The starting design is a 121-residue nanobody that sits on a largely helical face of a polymerase beta nucleotidyltransferase domain-containing protein from Chloroflexota. Every structure and binding effect here is predicted rather than measured, and could be mistaken.

The target, possibly one domain of the full protein: MKTALHLTPAELEVYRRAALVPVKRARSEIRARRLRAWRAARKAAKILKTEFGAKRVAVFGSLIHPALFHEKSDIDLAVWGLDGRTYFKAVSVLLDIDPVISVDLVAMEDARPALRKRIADCGM

The starting nanobody: QVQLQESGGGLVQAGGSLRLSCAASGRSISRYPVGWYRQAPGKERELVATIGSNGNTAYADSVRGRFTIARDNAKNTVYLQMNSLNPEDTAVYYCNALLRDEEEPEHYDYWGQGTQVTVSS

The predicted pose of the binder on its target:
Amino acid sequence: MKTALHLTPAELEVYRRAALVPVKRARSEIRARRLRAWRAARKAAKILKTEFGAKRVAVFGSLIHPALFHEKSDIDLAVWGLDGRTYFKAVSVLLDIDPVISVDLVAMEDARPALRKRIADCGM
Amino acid sequence: QVQLQESGGGLVQAGGSLRLSCAASGRSISRYPVGWYRQAPGKERELVATIGSNGNTAYADSVRGRFTIARDNAKNTVYLQMNSLNPEDTAVYYCNALLRDEEEPEHYDYWGQGTQVTVSS
């Protein structure tokens, strides 16, 4: 369960910025972007597994927390099973996943322990 | 077939700037991601910055805010603007184009010969 009690300063700032946009238009555009982001995330996961040999891919971050997702939000993906060279190639390929929405790819083998635990506890 | 030629390297004092160019010939690289890598003596080659066909970019943490990658598709060229250089940026810098077509299982890397960047203290 994600509540305001678990928000970081950065997450809170994202929420505050969304509130500055006209509510009706901002909500419609944010919903459309979120749907587009999910389609791109699924395509990215398929590429990672089928072309780069990833063992597991998970979505985390604002995409799985609708209240934190805003008009500039990007896709956060965690990946298992890529070595450093393959990881760099994957980063480059995923830049083109969507014309507007970016992917931030985290190789779990190199992630800091706190981030690894957070993704394991909350990722999808 | 793609040939990549880097240029713009050289010797610069700490705090200085350089602009690297990666000119491609033989084939357009406008539809593919292009990256700058570097290799310092005794270290493995590492990604510095990469730019996709749509203009999205990614940077290594060590250069974020100091380096800017850009592409000029009309000239079939990719640039790396390097500001606030420090001695740890000393390396051979390589351009890479990663040619990948959808539905193809293989990816093809093309590399330039490299250009030396030396930052003196």

Numbering runs sequentially along each chain, without an antibody scheme. In the binder's CDR2, Thr50 and Ser53 hydrogen-bond to target Ser92 and Asp96, while Asn54 and Asn56 bond to the target backbone at Asp98 and Leu95. Pro33 of CDR1 rests on target Ser92, and framework Tyr37 and Leu47 cover target Phe88. In CDR3, Leu98 lies against target Lys89, Arg100 and His107 engage target Glu51, and Asp109 forms salt bridges with target Arg85 and Lys89.

Each round alters the parent sequence, meaning the best design so far, and every swap is in the binder.

## Round 1: Gly52→Ile

If Gly52→Ile is tested, it should come out far behind the parent sequence. This CDR2 glycine only grazes target Leu95 and Asp96, and with isoleucine the binder has no reliable placement. Probably the loop runs too close to the target helix to admit a branched side chain.

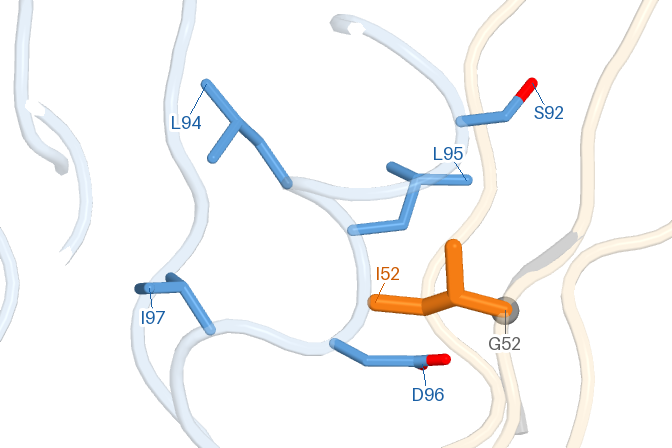
Gly52→Ile laid onto the parent's pose near target Ser92, Leu95 and Asp96, with the old residue gray, the new one orange and target residues blue. Only one of the repeated predictions is pictured each time, with dashes for its possible hydrogen bonds; some don't hold up in repeat predictions, and the text doesn't count them.

## Round 2: Pro105→Gln

With Pro105→Gln, the binder's predicted hold on the target tightens. The CDR3 proline makes no lasting contact, and glutamine just brushes target Glu51; elsewhere, binder Thr50 settles against target Ser92. So little new contact hardly explains the gain, though removing proline's backbone constraint may let the loop sit better. Gln105 is carried forward.

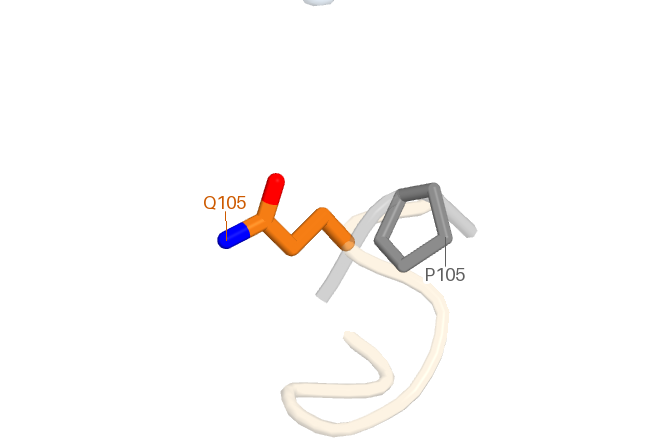
Pro105→Gln, with no target residue close enough to draw.

## Round 3: Ser53→Leu

The Ser53→Leu swap seems to hurt predicted binding badly. Serine holds target Asp96 through both its backbone and its hydroxyl, whereas the leucine variant finds no convincing fit. Leucine cannot replace the hydroxyl's bond, and presumably crowds the carboxylate with a greasy group.

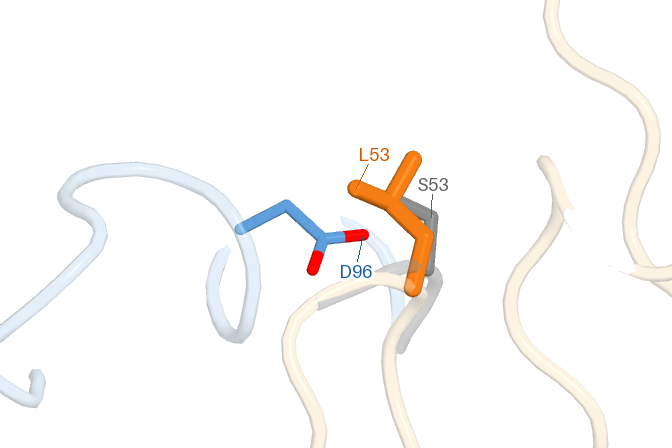
Ser53→Leu beside target Asp96.

## Round 4: Ser53→Tyr/His107→Val

The Ser53→Tyr/His107→Val variant is predicted to bind far less avidly than the parent sequence. It gives up the serine bonded to target Asp96 and the histidine now lying against target Phe52 and Val93, and no dependable pose emerges. Round 3 makes bulk at position 53 a suspect, but the two effects cannot be separated.

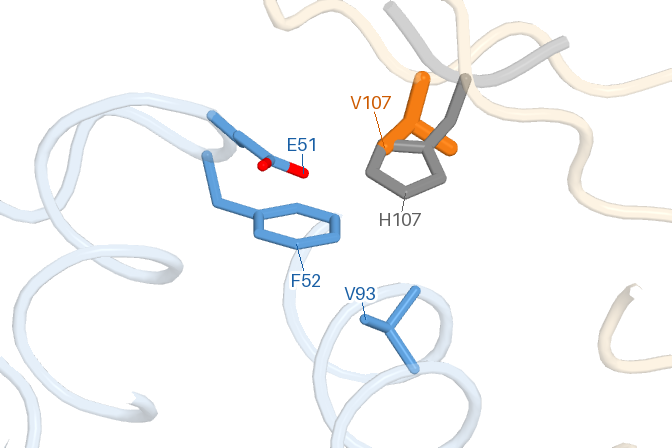
His107→Val near target Glu51, Phe52 and Val93.

## Round 5: Asn54→Ser

If Asn54→Ser is tested, it should finish level with the parent sequence. Either residue at this CDR2 position makes a backbone hydrogen bond to target Asp96, which plausibly explains why the shorter side chain costs nothing evident. Asn54 stays.

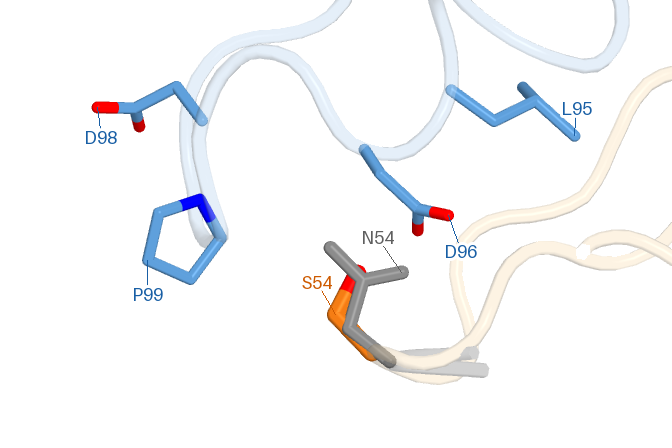
Asn54→Ser near target Leu95, Asp96, Asp98 and Pro99.

## Round 6: Asp109→Gly

With Asp109→Gly, the modelled grip loosens sharply. In the parent sequence this aspartate pairs with target Lys89; the glycine variant cannot be placed with confidence. Losing the charge opposite a basic patch is one likely cost, and added flexibility in CDR3 may be another.

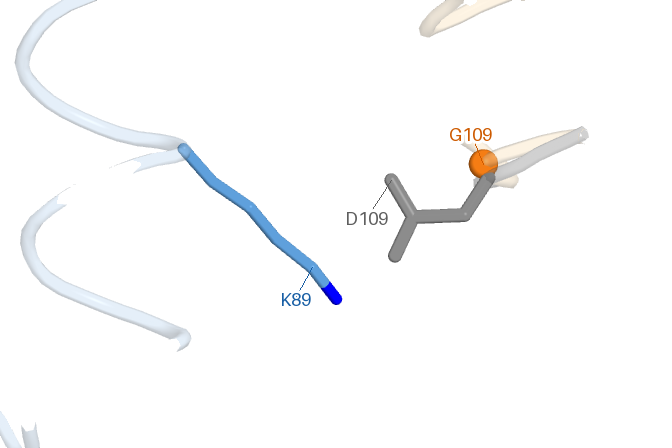
Asp109→Gly laid onto the parent's pose beside target Lys89.

## Round 7: Gly52→Thr

The Gly52→Thr swap appears to do severe harm to predicted binding. Glycine's light touch on target Leu95 and Asp96 gives way to an uncertain pose. Threonine is smaller and more polar than isoleucine, so space or backbone geometry looks a likelier problem than greasiness.

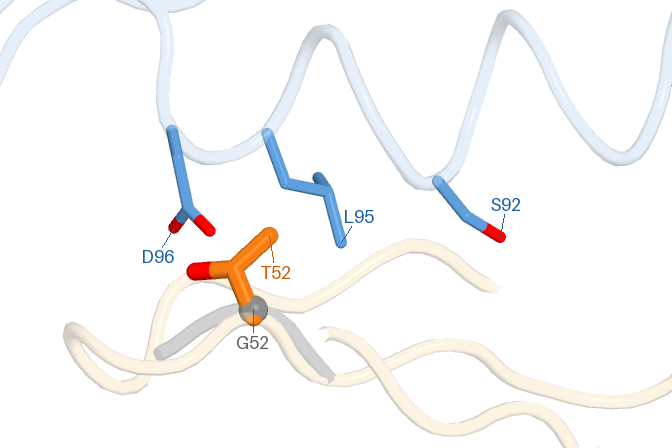
Gly52→Thr laid onto the parent's pose near target Ser92, Leu95 and Asp96.

## Round 8: Asn56→Ile

The Asn56→Ile variant is expected to bind much less avidly than the parent sequence. Asparagine leans on target Leu95 and hydrogen-bonds to its backbone, while isoleucine yields no trustworthy complex. A hydrocarbon side chain could supply packing but not that bond, suggesting that the target backbone here needs a polar partner.

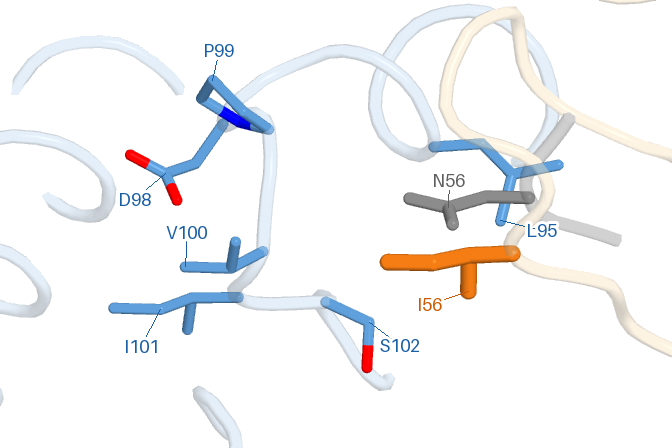
Asn56→Ile facing target Leu95 and the stretch from Asp98 to Ser102.

## Round 9: Gly52→Phe

Put to the test, Gly52→Phe should fall far behind the parent sequence. Where glycine skims target Leu95 and Asp96, an aromatic ring leaves the binder without a credible placement. Aliphatic, polar and aromatic replacements all fare badly, so having no side chain is probably what matters.

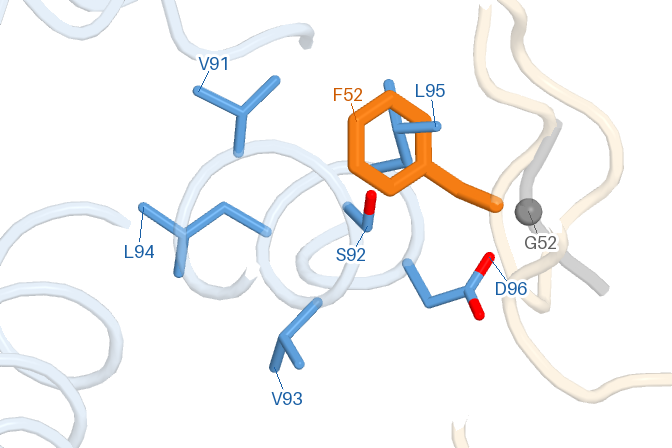
Gly52→Phe laid onto the parent's pose against target Val91 through Asp96.

## Round 10: Asn56→His/Asp109→Glu

With Asn56→His/Asp109→Glu, the computed hold tightens. His56 keeps asparagine's bond and packing at target Leu95, adds a bond to the backbone of target Pro99, and lies along target Val100, Ile101 and Ser102. Glu109 rests against target Lys89 in place of the former salt bridge. Binder Asn54 and Gln105 gain packing on target Pro99 and Glu51 respectively, while binder Thr50 loses its packing on target Ser92.

Histidine's mix of polar nitrogens and a flat ring is an attractive explanation, but neither swap is tried alone. Both are carried forward.

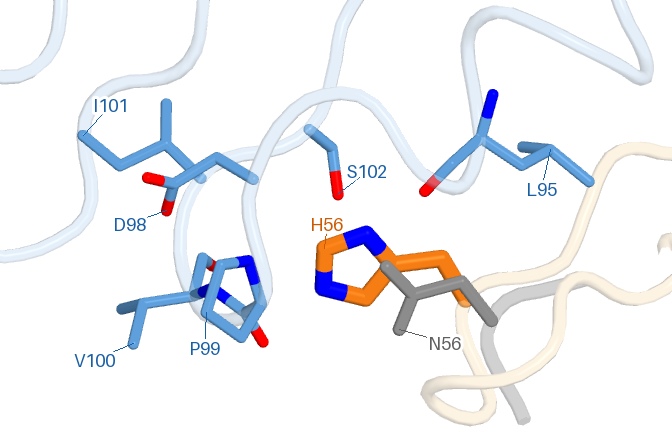
Asn56→His beside target Leu95, Pro99, Val100, Ile101 and Ser102.

## Round 11: Thr50→Ile/Ala58→Val

The Thr50→Ile/Ala58→Val change in CDR2 seems to hurt predicted binding. Ile50 touches target Ser92 and Leu95 but lacks threonine's hydrogen bond to that serine. Val58 presses on target Leu95, which alanine scarcely reaches, while binder His56 loses its packing there and binder His107 comes off target Val93. The extra hydrophobic bulk apparently fails to repay these losses, though either swap could be responsible.

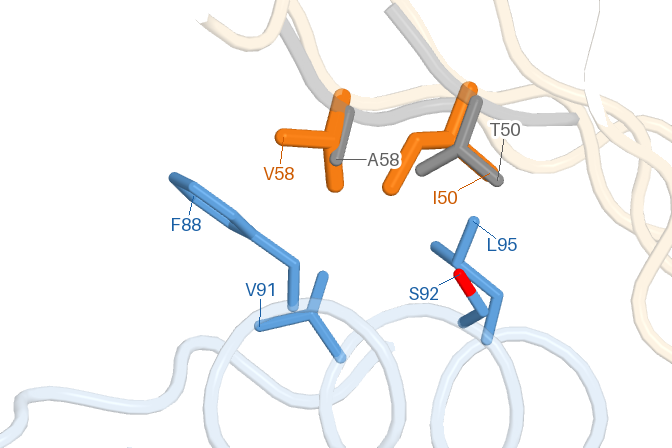
Thr50→Ile/Ala58→Val near target Phe88, Val91, Ser92 and Leu95.

## Round 12: Pro33→Ser

The Pro33→Ser variant is predicted to bind more avidly than the parent sequence. Serine preserves proline's contact with target Ser92 and adds a hydrogen bond to its backbone, which proline cannot donate. Binder Asn54 gains packing on target Asp96, as does binder Arg100 on target Ile47 and Val93, while binder His107 and Glu109 slip off target Val93 and Lys89. The new bond is a plausible source of the gain, perhaps helped by this resettling. Ser33 is carried forward.

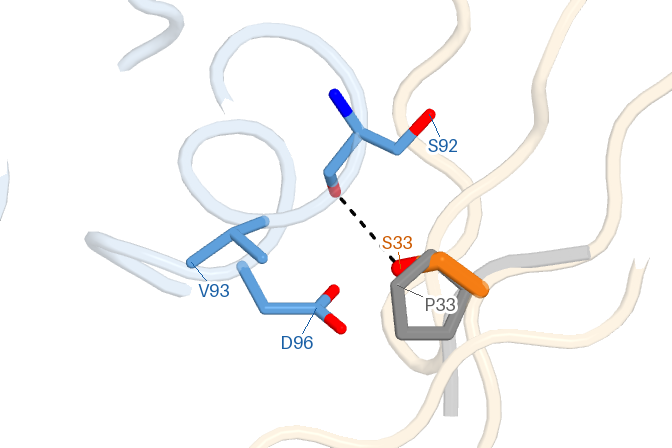
Pro33→Ser near target Ser92, Val93 and Asp96.

## Round 13: Arg31→Gly

If Arg31→Gly is tested, it should come out about even with the parent sequence. Neither residue at this CDR1 position keeps contact with the target, consistent with a side chain that contributes little. Arg31 stays.

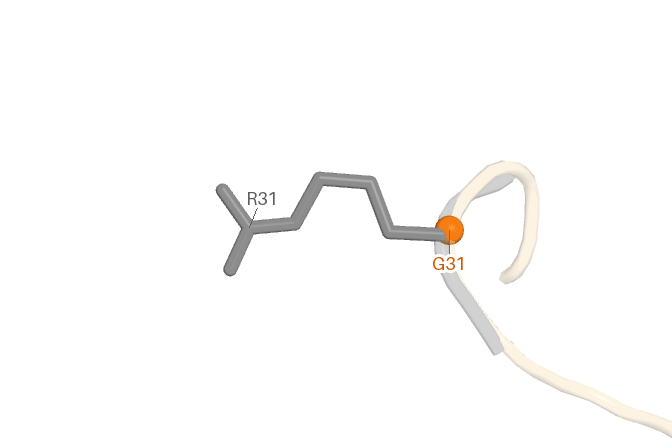
Arg31→Gly, with no target residue near enough to show.

## Round 14: Ser33→Asn/Glu109→Asp

With Ser33→Asn/Glu109→Asp, the predicted hold loosens. Asn33 keeps serine's contacts with target Ser92 and adds a bond to target Asp96. However, Glu109 now forms a salt bridge with target Arg85 in the parent sequence, and the shorter aspartate finds no steady partner. CDR2 also loses packing on target Pro99 and Ile101 and a bond to the backbone of target Val100. Reduced reach at 109, extra bulk at 33, or both may be responsible.

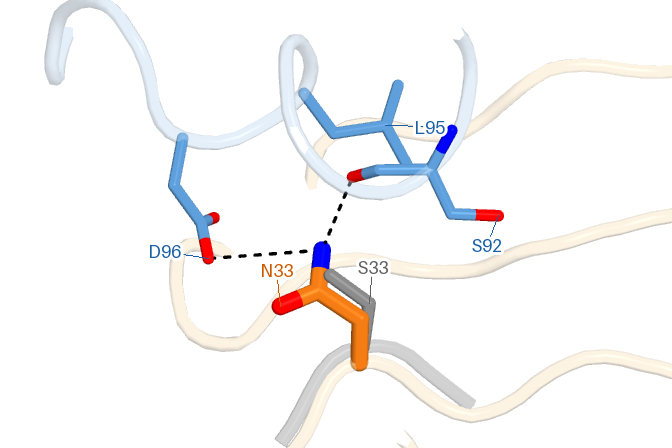
Ser33→Asn near target Ser92, Leu95 and Asp96.

## Round 15: Glu109→Leu

The Glu109→Leu swap seems to weaken modelled binding. The salt bridge to target Arg85 disappears, leucine makes no stable contact in return, and binder Asn54 loses its packing on target Pro99. Together with round 6, this suggests that the position needs a negative charge.

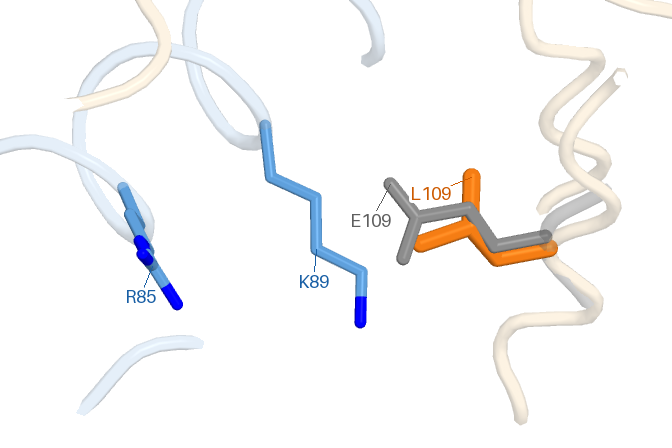
Glu109→Leu opposite target Arg85 and Lys89.

## Round 16: Asn54→Thr

The Asn54→Thr variant is expected to bind about as well as the parent sequence. Threonine keeps the packing on target Pro99 but drops asparagine's bonds to target Leu95, Asp96 and Asp98. Binder His56 trades its bonds to the target backbone at Leu95 and Val100 for one at Asp98. The contacts do not explain why these losses cost so little. Asn54 stays.

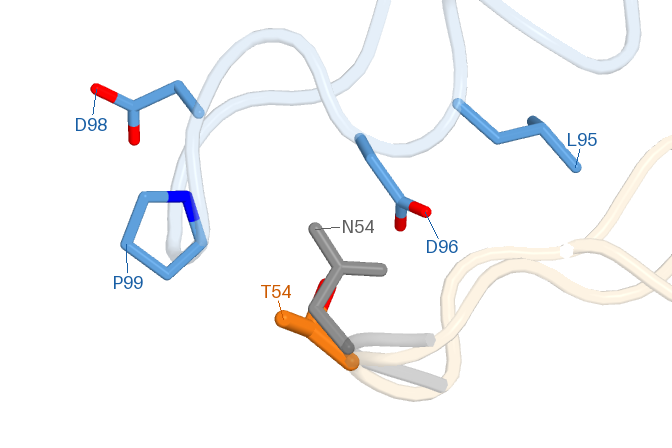
Asn54→Thr near target Leu95, Asp96, Asp98 and Pro99.

## The final design

The best design comes from round 12, carries Pro33→Ser/Asn56→His/Pro105→Gln/Asp109→Glu, and is predicted to bind far better than the start, with a confidently modelled interface.

Its sequence: QVQLQESGGGLVQAGGSLRLSCAASGRSISRYSVGWYRQAPGKERELVATIGSNGHTAYADSVRGRFTIARDNAKNTVYLQMNSLNPEDTAVYYCNALLRDEEEQEHYEYWGQGTQVTVSS

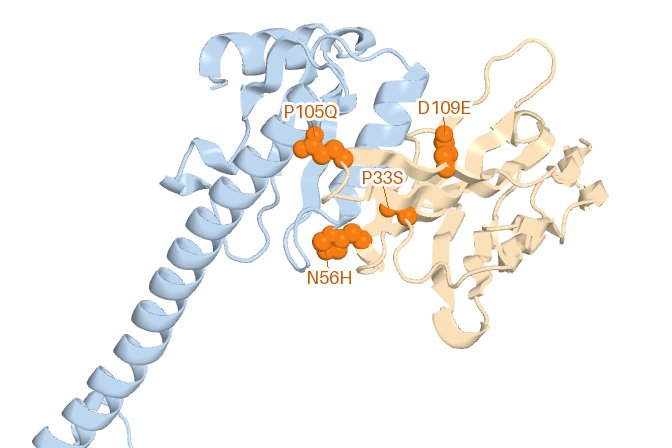
The final complex, with the target pale blue, the binder pale orange and the side chains that differ from the start as orange spheres.

## What this target wants

The predictions favor small, hydrogen-bonding binder residues along the target helix: Ser33 and Thr50 at target Ser92, Ser53 at target Asp96, and a bare Gly52 alongside. At binder position 56 they favor a polar side chain that can bond to the target backbone, with histidine also covering the adjoining loop. At binder position 109 they favor an acid facing target Arg85 and Lys89, glutamate in the best design.

Around this core, binder Tyr37, Glu46 and Leu47 cover target Phe88. In CDR3, Leu98 rests on target Lys89 and Val93, Arg100 and His107 engage target Glu51, and Glu102 pairs with target Lys43, though none of these is varied alone. Glutamine is preferred to proline at binder position 105, and positions 31 and 54 tolerate the swaps tried.

The predictions argue against adding a side chain at binder position 52, putting bulk at 53 or a purely hydrophobic residue at 56, enlarging 50 and 58 together with hydrophobic groups, and removing the charge at 109.